The site on this DUF4279 domain-containing protein from Bacteroidota posed a mixed chemical problem. Nonpolar side chains lay among charged residues and glycine-rich loops, so a 64-residue helical minibinder had to cover greasy surface without leaving polar groups buried and unpaired. All structures and binding changes described here were computed, and none was measured.

Target sequence: MTDTLIIQKAIEEIETKTFGVTEQLLDIHQVVYENDQPRVARVDTEKEDGSAIVYFPVKDEKFYLVIYLDTKPQVSVRSIGTENYNSVYLGVCSEMFSMQELTEMTKLKVTEGHCKGDKRGKNGSTYWKYSKVCFEPNPEPDEFEDKLKKLLDVLETDKEGIKQLVEKADACIQVAQVFHIGNTMIGGSFIDNESIKRMANLNLSIDFDLSVGGNLYK

Starting binder: MDEKEIISLFFDNPSMLLEKAAKESEDPETVKAVLEAENKRSGRKNPQRTLRYIDAFIEALKAA

Predicted starting complex, target first:
Amino acid sequence: MTDTLIIQKAIEEIETKTFGVTEQLLDIHQVVYENDQPRVARVDTEKEDGSAIVYFPVKDEKFYLVIYLDTKPQVSVRSIGTENYNSVYLGVCSEMFSMQELTEMTKLKVTEGHCKGDKRGKNGSTYWKYSKVCFEPNPEPDEFEDKLKKLLDVLETDKEGIKQLVEKADACIQVAQVFHIGNTMIGGSFIDNESIKRMANLNLSIDFDLSVGGNLYK
Amino acid sequence: MDEKEIISLFFDNPSMLLEKAAKESEDPETVKAVLEAENKRSGRKNPQRTLRYIDAFIEALKAA
Repeated sequence: MTDTLIIQKAIEEIETKTFGVTEQLLDIHQVVYENDQPRVARVDTEKEDGSAIVYFPVKDEKFYLVIYLDTKPQVSVRSIGTENYNSVYLGVCSEMFSMQELTEMTKLKVTEGHCKGDKRGKNGSTYWKYSKVCFEPNPEPDEFEDKLKKLLDVLETDKEGIKQLVEKADACIQVAQVFHIGNTMIGGSFIDNESIKRMANLNLSIDFDLSVGGNLYK
Repeated sequence: MDEKEIISLFFDNPSMLLEKAAKESEDPETVKAVLEAENKRSGRKNPQRTLRYIDAFIEALKAA
């Protein structure tokens, strides 16, 4: 089974709107187009039962329109909805250490950061009072639960470095989630017992920053 | 109601599903079976939590 047929069937639903939810979503939002086709941010075909998920970016929004498909016995659309934006990363802040000094405490690759004294914001009218480094190994569209597990997998390759960052700086797992304001079945996020134990072993807390975007249904 | 619409509405706007299913006199056990089958499929997160939401929804539908 190739992704081409799965994407084709998902795009057909976007264009034909055979589900009421598709019509309702596209009445208030537009998917991003590229080369006269809806842009696909991700196709997830790794499900054991042959299910697939196609993620469509929504213009000017962080959340996605998603189409769920069955691929057996043939490719067909099963349901439509929205998926929240998820960002899950380790954030490390310090008023004492530079970005370079924080980076040197671990073998892990920093994804982004800034130094104390750097200009803050678009206009640069303020300055950062602390240095920050971030470790975000899974920036692509994905579920919170999978992103957390992938982050912990990476952090655990250098447990000593992570524990040093926790001891010497303000280190915390940061979660940013943006939901479609019209979705009243958010469901929340799940942290299993194993993930709780893994975070505790690394002396890490977790912080959630939740918000909504987009337009209400008509 | 079509099964695909039941699934899409439940996971996005269950209040609208409740209103529609009640007006069309949908059999709560049929709706329950559809939603429970979907909850078992890959790609749905938090299946234990979703079972609780399904149960609460079906009780509301029976009372409607």

## Mutant 1: positions 14 and 45

Carrying p.Pro14Lys and p.Lys45Leu, the binder was predicted to lose affinity. In the parent sequence, Pro14 in helix 2 had rested on target Met185, and loop residue Lys45 on target Glu145. The mutant had no reliable placement. Adding charge beside a methionine and removing it beside a glutamate were both plausible liabilities.

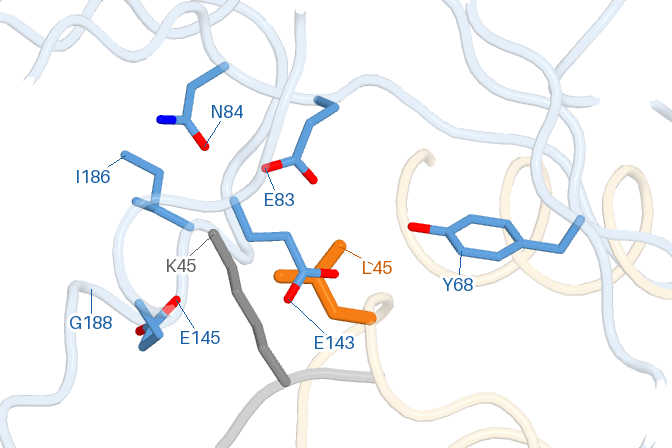
p.Lys45Leu overlaid on the parent pose near target Glu143 and Glu145, with the old side chain gray, the new one orange and target residues blue. These views use one predicted model apiece and draw its polar contacts as dashes; the text goes by what most predictions agree on, which may be fewer bonds.

## Mutant 2: positions 11 and 12

With p.Phe11Leu and p.Asp12Trp in helix 1, the binder was expected to bind less tightly. Phe11 had only grazed target Asn183 and Met185, whereas Asp12 had hydrogen-bonded to target Tyr217 and, through its backbone, Thr184. The mutant's pose was uncertain. A bulky indole may have suited this polar spot poorly, though neither substitution was tested alone.

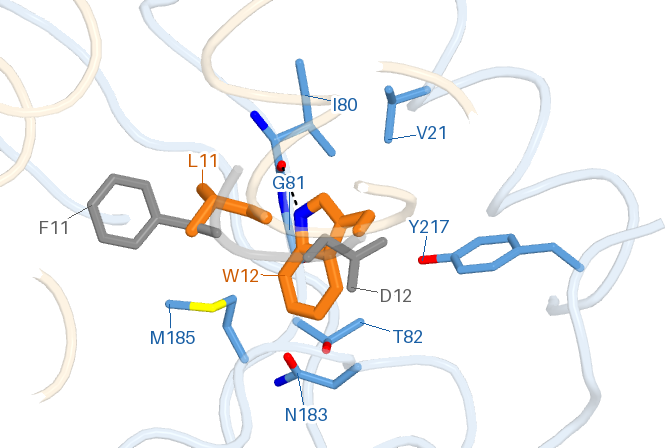
p.Asp12Trp and p.Phe11Leu near target Asn183, Met185 and Tyr217.

## Mutant 3: positions 8 and 42

The pair p.Ser8Phe and p.Ser42Tyr was classified as affinity-reducing in the prediction. Ser8 in helix 1 had touched target Val21 and hydrogen-bonded to the Ile80 backbone, while loop residue Ser42 had met target Lys47 and Asp49. No dependable pose emerged, perhaps because one or both aromatic rings needed more room than serine.

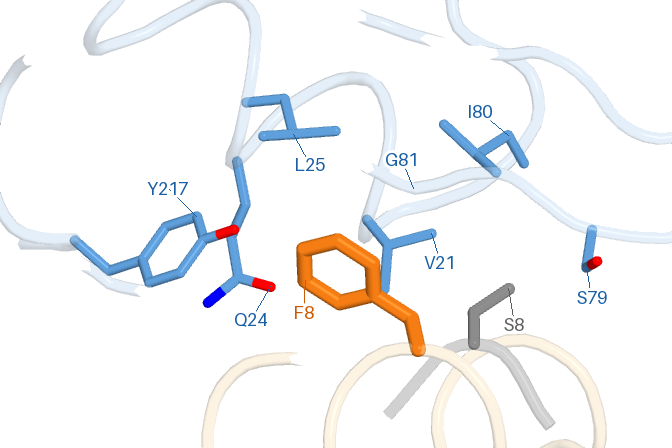
p.Ser8Phe near target Val21, Ser79 and Ile80.

## Mutant 4: position 44

When the binder carried p.Arg44Phe, its predicted affinity fell. This loop arginine had lain against target Tyr68 and hydrogen-bonded to Ser79. Phenylalanine could in principle pack on a tyrosine but has no side-chain donor, which may explain why the mutant could not be placed with confidence.

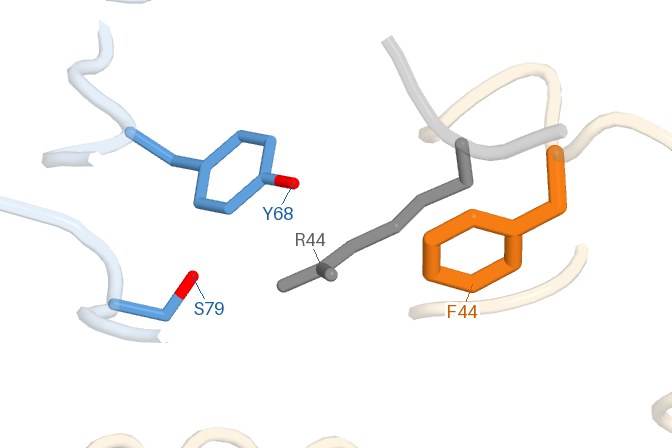
p.Arg44Phe beside target Tyr68 and Ser79.

## Mutant 5: position 12

With p.Asp12Glu, the binder was expected to bind far more tightly, and this mutant became the parent sequence. Glu12 kept the bonds to target Thr184 and Tyr217, added hydrogen bonds to Thr82, His180 and Asn183, and packed against Gly81. One extra methylene apparently brought the carboxylate within reach of a cluster of polar partners.

Elsewhere, binder Glu5 and Asn13 gained bonds to the backbone of target Gly20 and Gly182, respectively, and binder Met16 reached Tyr217. Binder Ile7 left target Ser79, and binder Ser42 lost its backbone bond to Asp49.

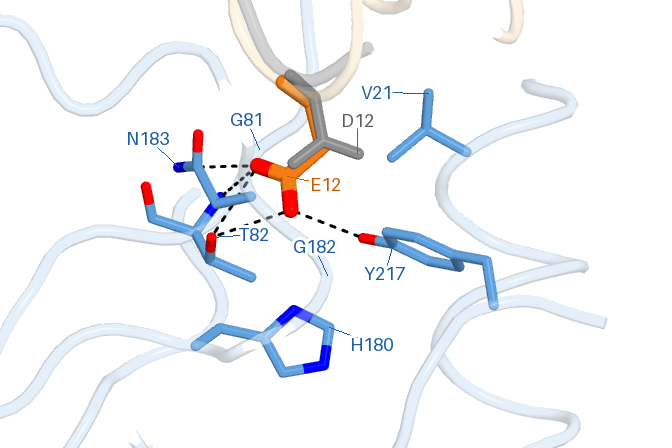
p.Asp12Glu among target Thr82, His180, Asn183 and Tyr217.

## Mutant 6: positions 4, 12 and 53

The combination of p.Lys4Ala, p.Glu12Leu and p.Tyr53Arg was predicted to be strongly affinity-reducing. Lys4 in helix 1 had contacted target Phe19, Arg78 and the Val77 backbone, and Tyr53 in helix 4 had covered target Met185. No trustworthy pose remained. Leucine could not make the side-chain hydrogen bonds of Glu12, a likely cost, but the other substitutions may have contributed.

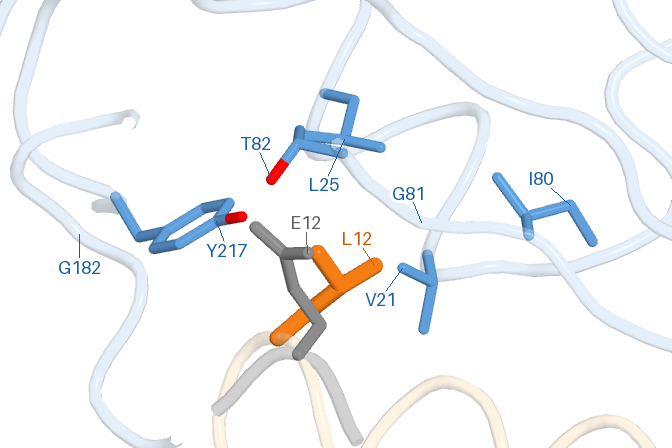
p.Glu12Leu near target Val21, Thr82 and Tyr217.

## Mutant 7: position 10

Given p.Phe10Met in helix 1, the binder's computed affinity declined. Methionine still packed on target Met185, and binder Phe11 joined it there. However, binder Asn13 lost its bond to target Gly182, and binder Met16 left Tyr217. The rigid ring may have supported the local arrangement better than a flexible chain.

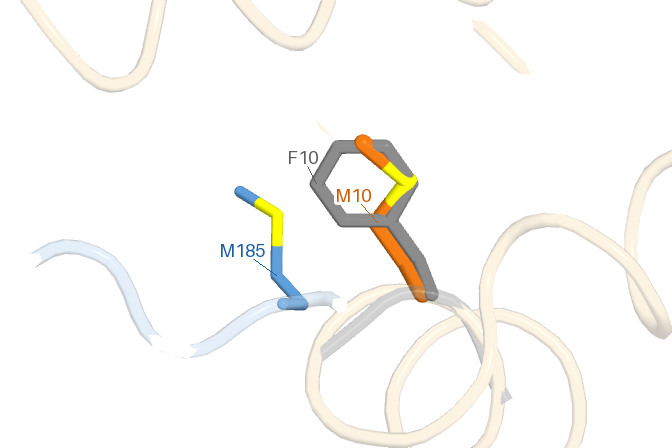
p.Phe10Met against target Met185.

## Mutant 8: position 8

With p.Ser8Ile, the binder was expected to bind far less tightly. Ser8 had hydrogen-bonded to the backbone of target Ile80, and its replacement left the pose unresolved. Together with the earlier phenylalanine mutant, this suggested that helix 1 ran too close to the target strand here to admit a bulky side chain.

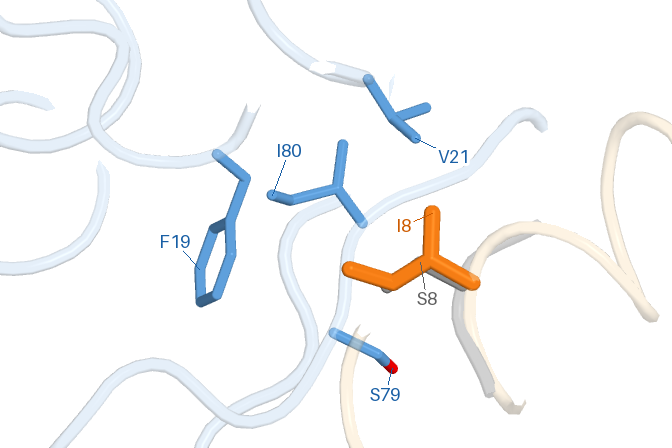
p.Ser8Ile near target Val21, Ser79 and Ile80.

## Mutant 9: positions 14 and 42

For p.Pro14Ala with p.Ser42Gly, the predicted classification was strongly affinity-reducing. Pro14 had packed on target Thr184 and Met185, and Ser42 had hydrogen-bonded to target Asp49. The mutant lacked a credible pose. Both substitutions trimmed a contacting side chain and freed the backbone, so either lost packing or added flexibility could have been responsible.

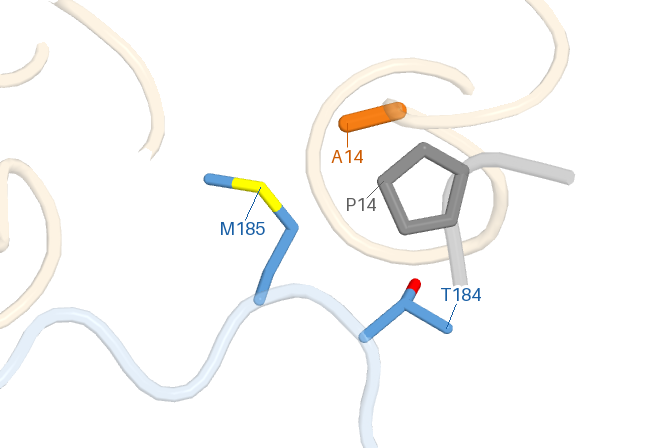
p.Pro14Ala beside target Thr184 and Met185.

## Mutant 10: positions 9, 45 and 53

Once the binder carried p.Leu9Phe, p.Lys45His and p.Tyr53Met, its predicted affinity rose, and all three entered the parent sequence. Phe9 in helix 1 extended the leucine's contact with target Val21 to Gly20. Met53 kept target Met185 and also reached Gly187. Glycines leave backbone exposed, and these side chains may have covered it better.

His45 gave up the lysine's salt bridges to target Glu143 and Glu145, instead hydrogen-bonding to Glu143 and packing on Glu145 and Phe190. Binder Asn46 also met Phe190. No single substitution could be credited.

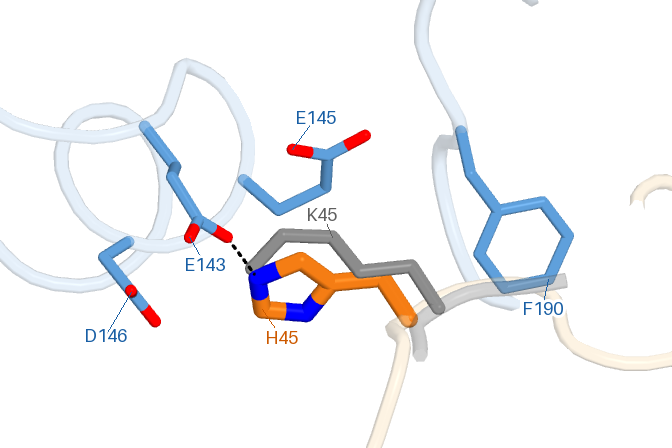
p.Lys45His near target Glu143, Glu145 and Phe190.

## Mutant 11: positions 12, 14 and 45

With p.Glu12Thr, p.Pro14Asn and p.His45Asn, much weaker binding was expected, and no pose could be assigned reliably. Threonine was probably too short for the glutamate's partners, target Thr82, His180, Asn183 and Tyr217. The asparagines replaced rings that had packed on target Met185 and Phe190, respectively, so the loss may have been shared.

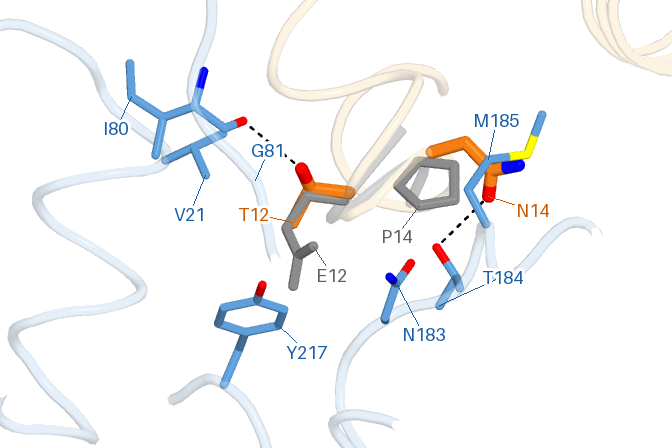
p.Glu12Thr and p.Pro14Asn near target Asn183, Thr184, Met185 and Tyr217.

## Mutant 12: positions 10, 46 and 53

Together, p.Phe10Leu, p.Asn46Leu and p.Met53Gly were computed to be strongly affinity-reducing. Phe10 and Met53 had both packed on target Met185, and loop residue Asn46 on target Phe190. The mutant's position on the target was uncertain. Thinning the cover over Met185 was a plausible cause, and glycine may also have destabilized helix 4.

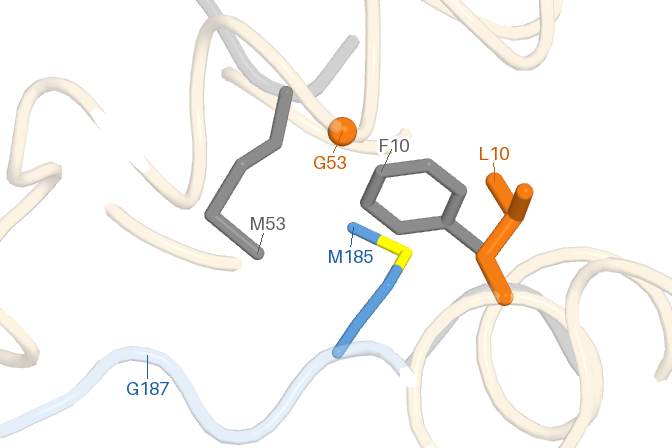
p.Met53Gly and p.Phe10Leu around target Met185 and Gly187.

## Mutant 13: positions 16, 26 and 60

When p.Met16Phe, p.Glu26Leu and p.Ala60Glu were introduced, predicted affinity increased, and all three were carried forward. In helix 2, Phe16 only brushed target Gln24, where methionine had packed, while binder Phe9 gained contact with that glutamine. Positions 26, in a loop, and 60, in helix 4, made no persistent target contact before or after. The contacts did not clearly explain the gain.

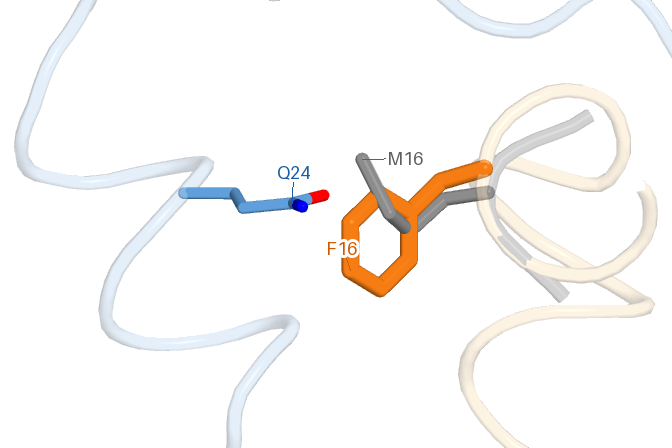
p.Met16Phe near target Gln24.

## Mutant 14: positions 5 and 8

With p.Glu5Asp and p.Ser8Ala in helix 1, the binder was expected to bind more tightly, and the parent sequence took both. Asp5 kept the bond to the backbone of target Gly20 but left Phe19. Ala8 stayed on target Val21 while giving up Ser79 and the Ile80 hydrogen bond. Binder Lys4 also lost target Val77 and Arg78.

These losses did not account for the improvement, although alanine's small size and helical preference may have helped. The serine hydroxyl was evidently dispensable, supporting bulk as the problem with phenylalanine and isoleucine.

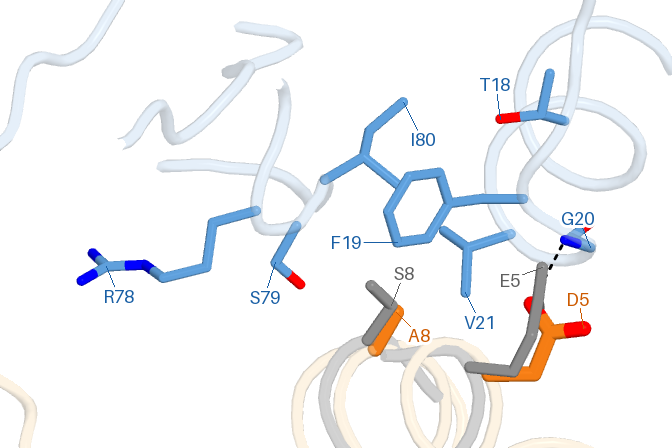
p.Ser8Ala and p.Glu5Asp near target Phe19, Gly20, Val21 and Ile80.

## Mutant 15: positions 9 and 13

The prediction classed p.Phe9Leu with p.Asn13Asp as strongly affinity-reducing. Leu9 retained target Val21 but lost Gly20 and Gln24. Loop residue Asp13 kept the asparagine's bond to target Gln24 and its packing on Tyr217, and binder Pro14 gained target Thr184. The smaller footprint at position 9, a new negative charge beside binder Glu12, or both may have been the cause.

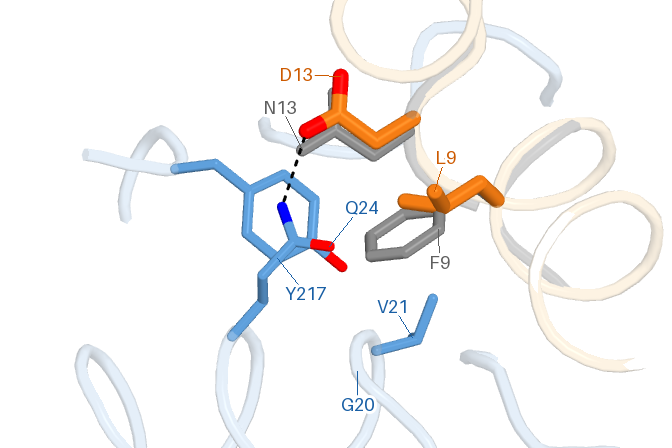
p.Phe9Leu and p.Asn13Asp near target Gly20, Val21, Gln24 and Tyr217.

## What the predictions favored

Mutant 14 was the best design overall, with a confidently modelled interface and far stronger predicted binding than the start. It carried p.Glu5Asp, p.Ser8Ala, p.Leu9Phe, p.Asp12Glu, p.Met16Phe, p.Glu26Leu, p.Lys45His, p.Tyr53Met and p.Ala60Glu.

Final binder: MDEKDIIAFFFENPSFLLEKAAKESLDPETVKAVLEAENKRSGRHNPQRTLRMIDAFIEELKAA

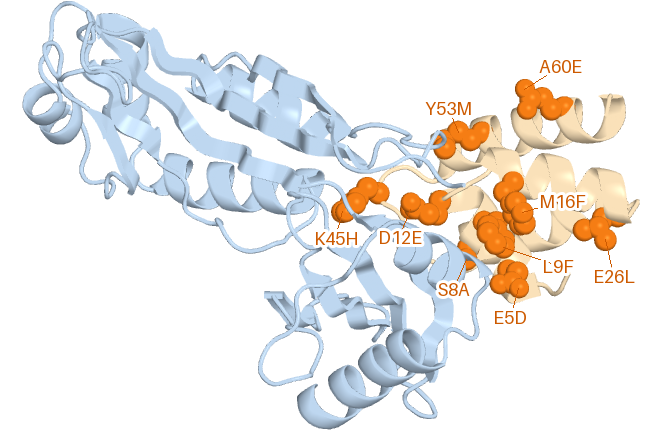
The final complex, with the target pale blue, the binder pale orange and side chains that differ from the start as orange spheres.

The predictions most clearly favored glutamate at binder position 12, long enough to hydrogen-bond to target Thr82, His180, Asn183 and Tyr217. Nearby, they favored a small residue at 8 against target Val21 and, less certainly, an aromatic ring at 9 across target Gly20, Val21 and Gln24. Target Met185 was best served by nonpolar cover from binder Phe10, Pro14 and Met53.

At the edges, the favored design paired binder His45 with target Glu143 and Glu145, and binder Asp5 with the Gly20 backbone. Binder Glu38 and Arg41 formed salt bridges with target Arg78 and Asp70, respectively, and binder Arg49 bonded to the backbone of target Gly187 to Ser189. Those three binder positions were never varied.

The substitutions to avoid on single-change evidence were isoleucine at 8, methionine at 10 and phenylalanine at 44. Short or nonpolar replacements for Glu12, any replacement of Pro14 or Ser42, aspartate at 13, and arginine or glycine at 53 also accompanied weaker predicted binding, though only in combination with other changes.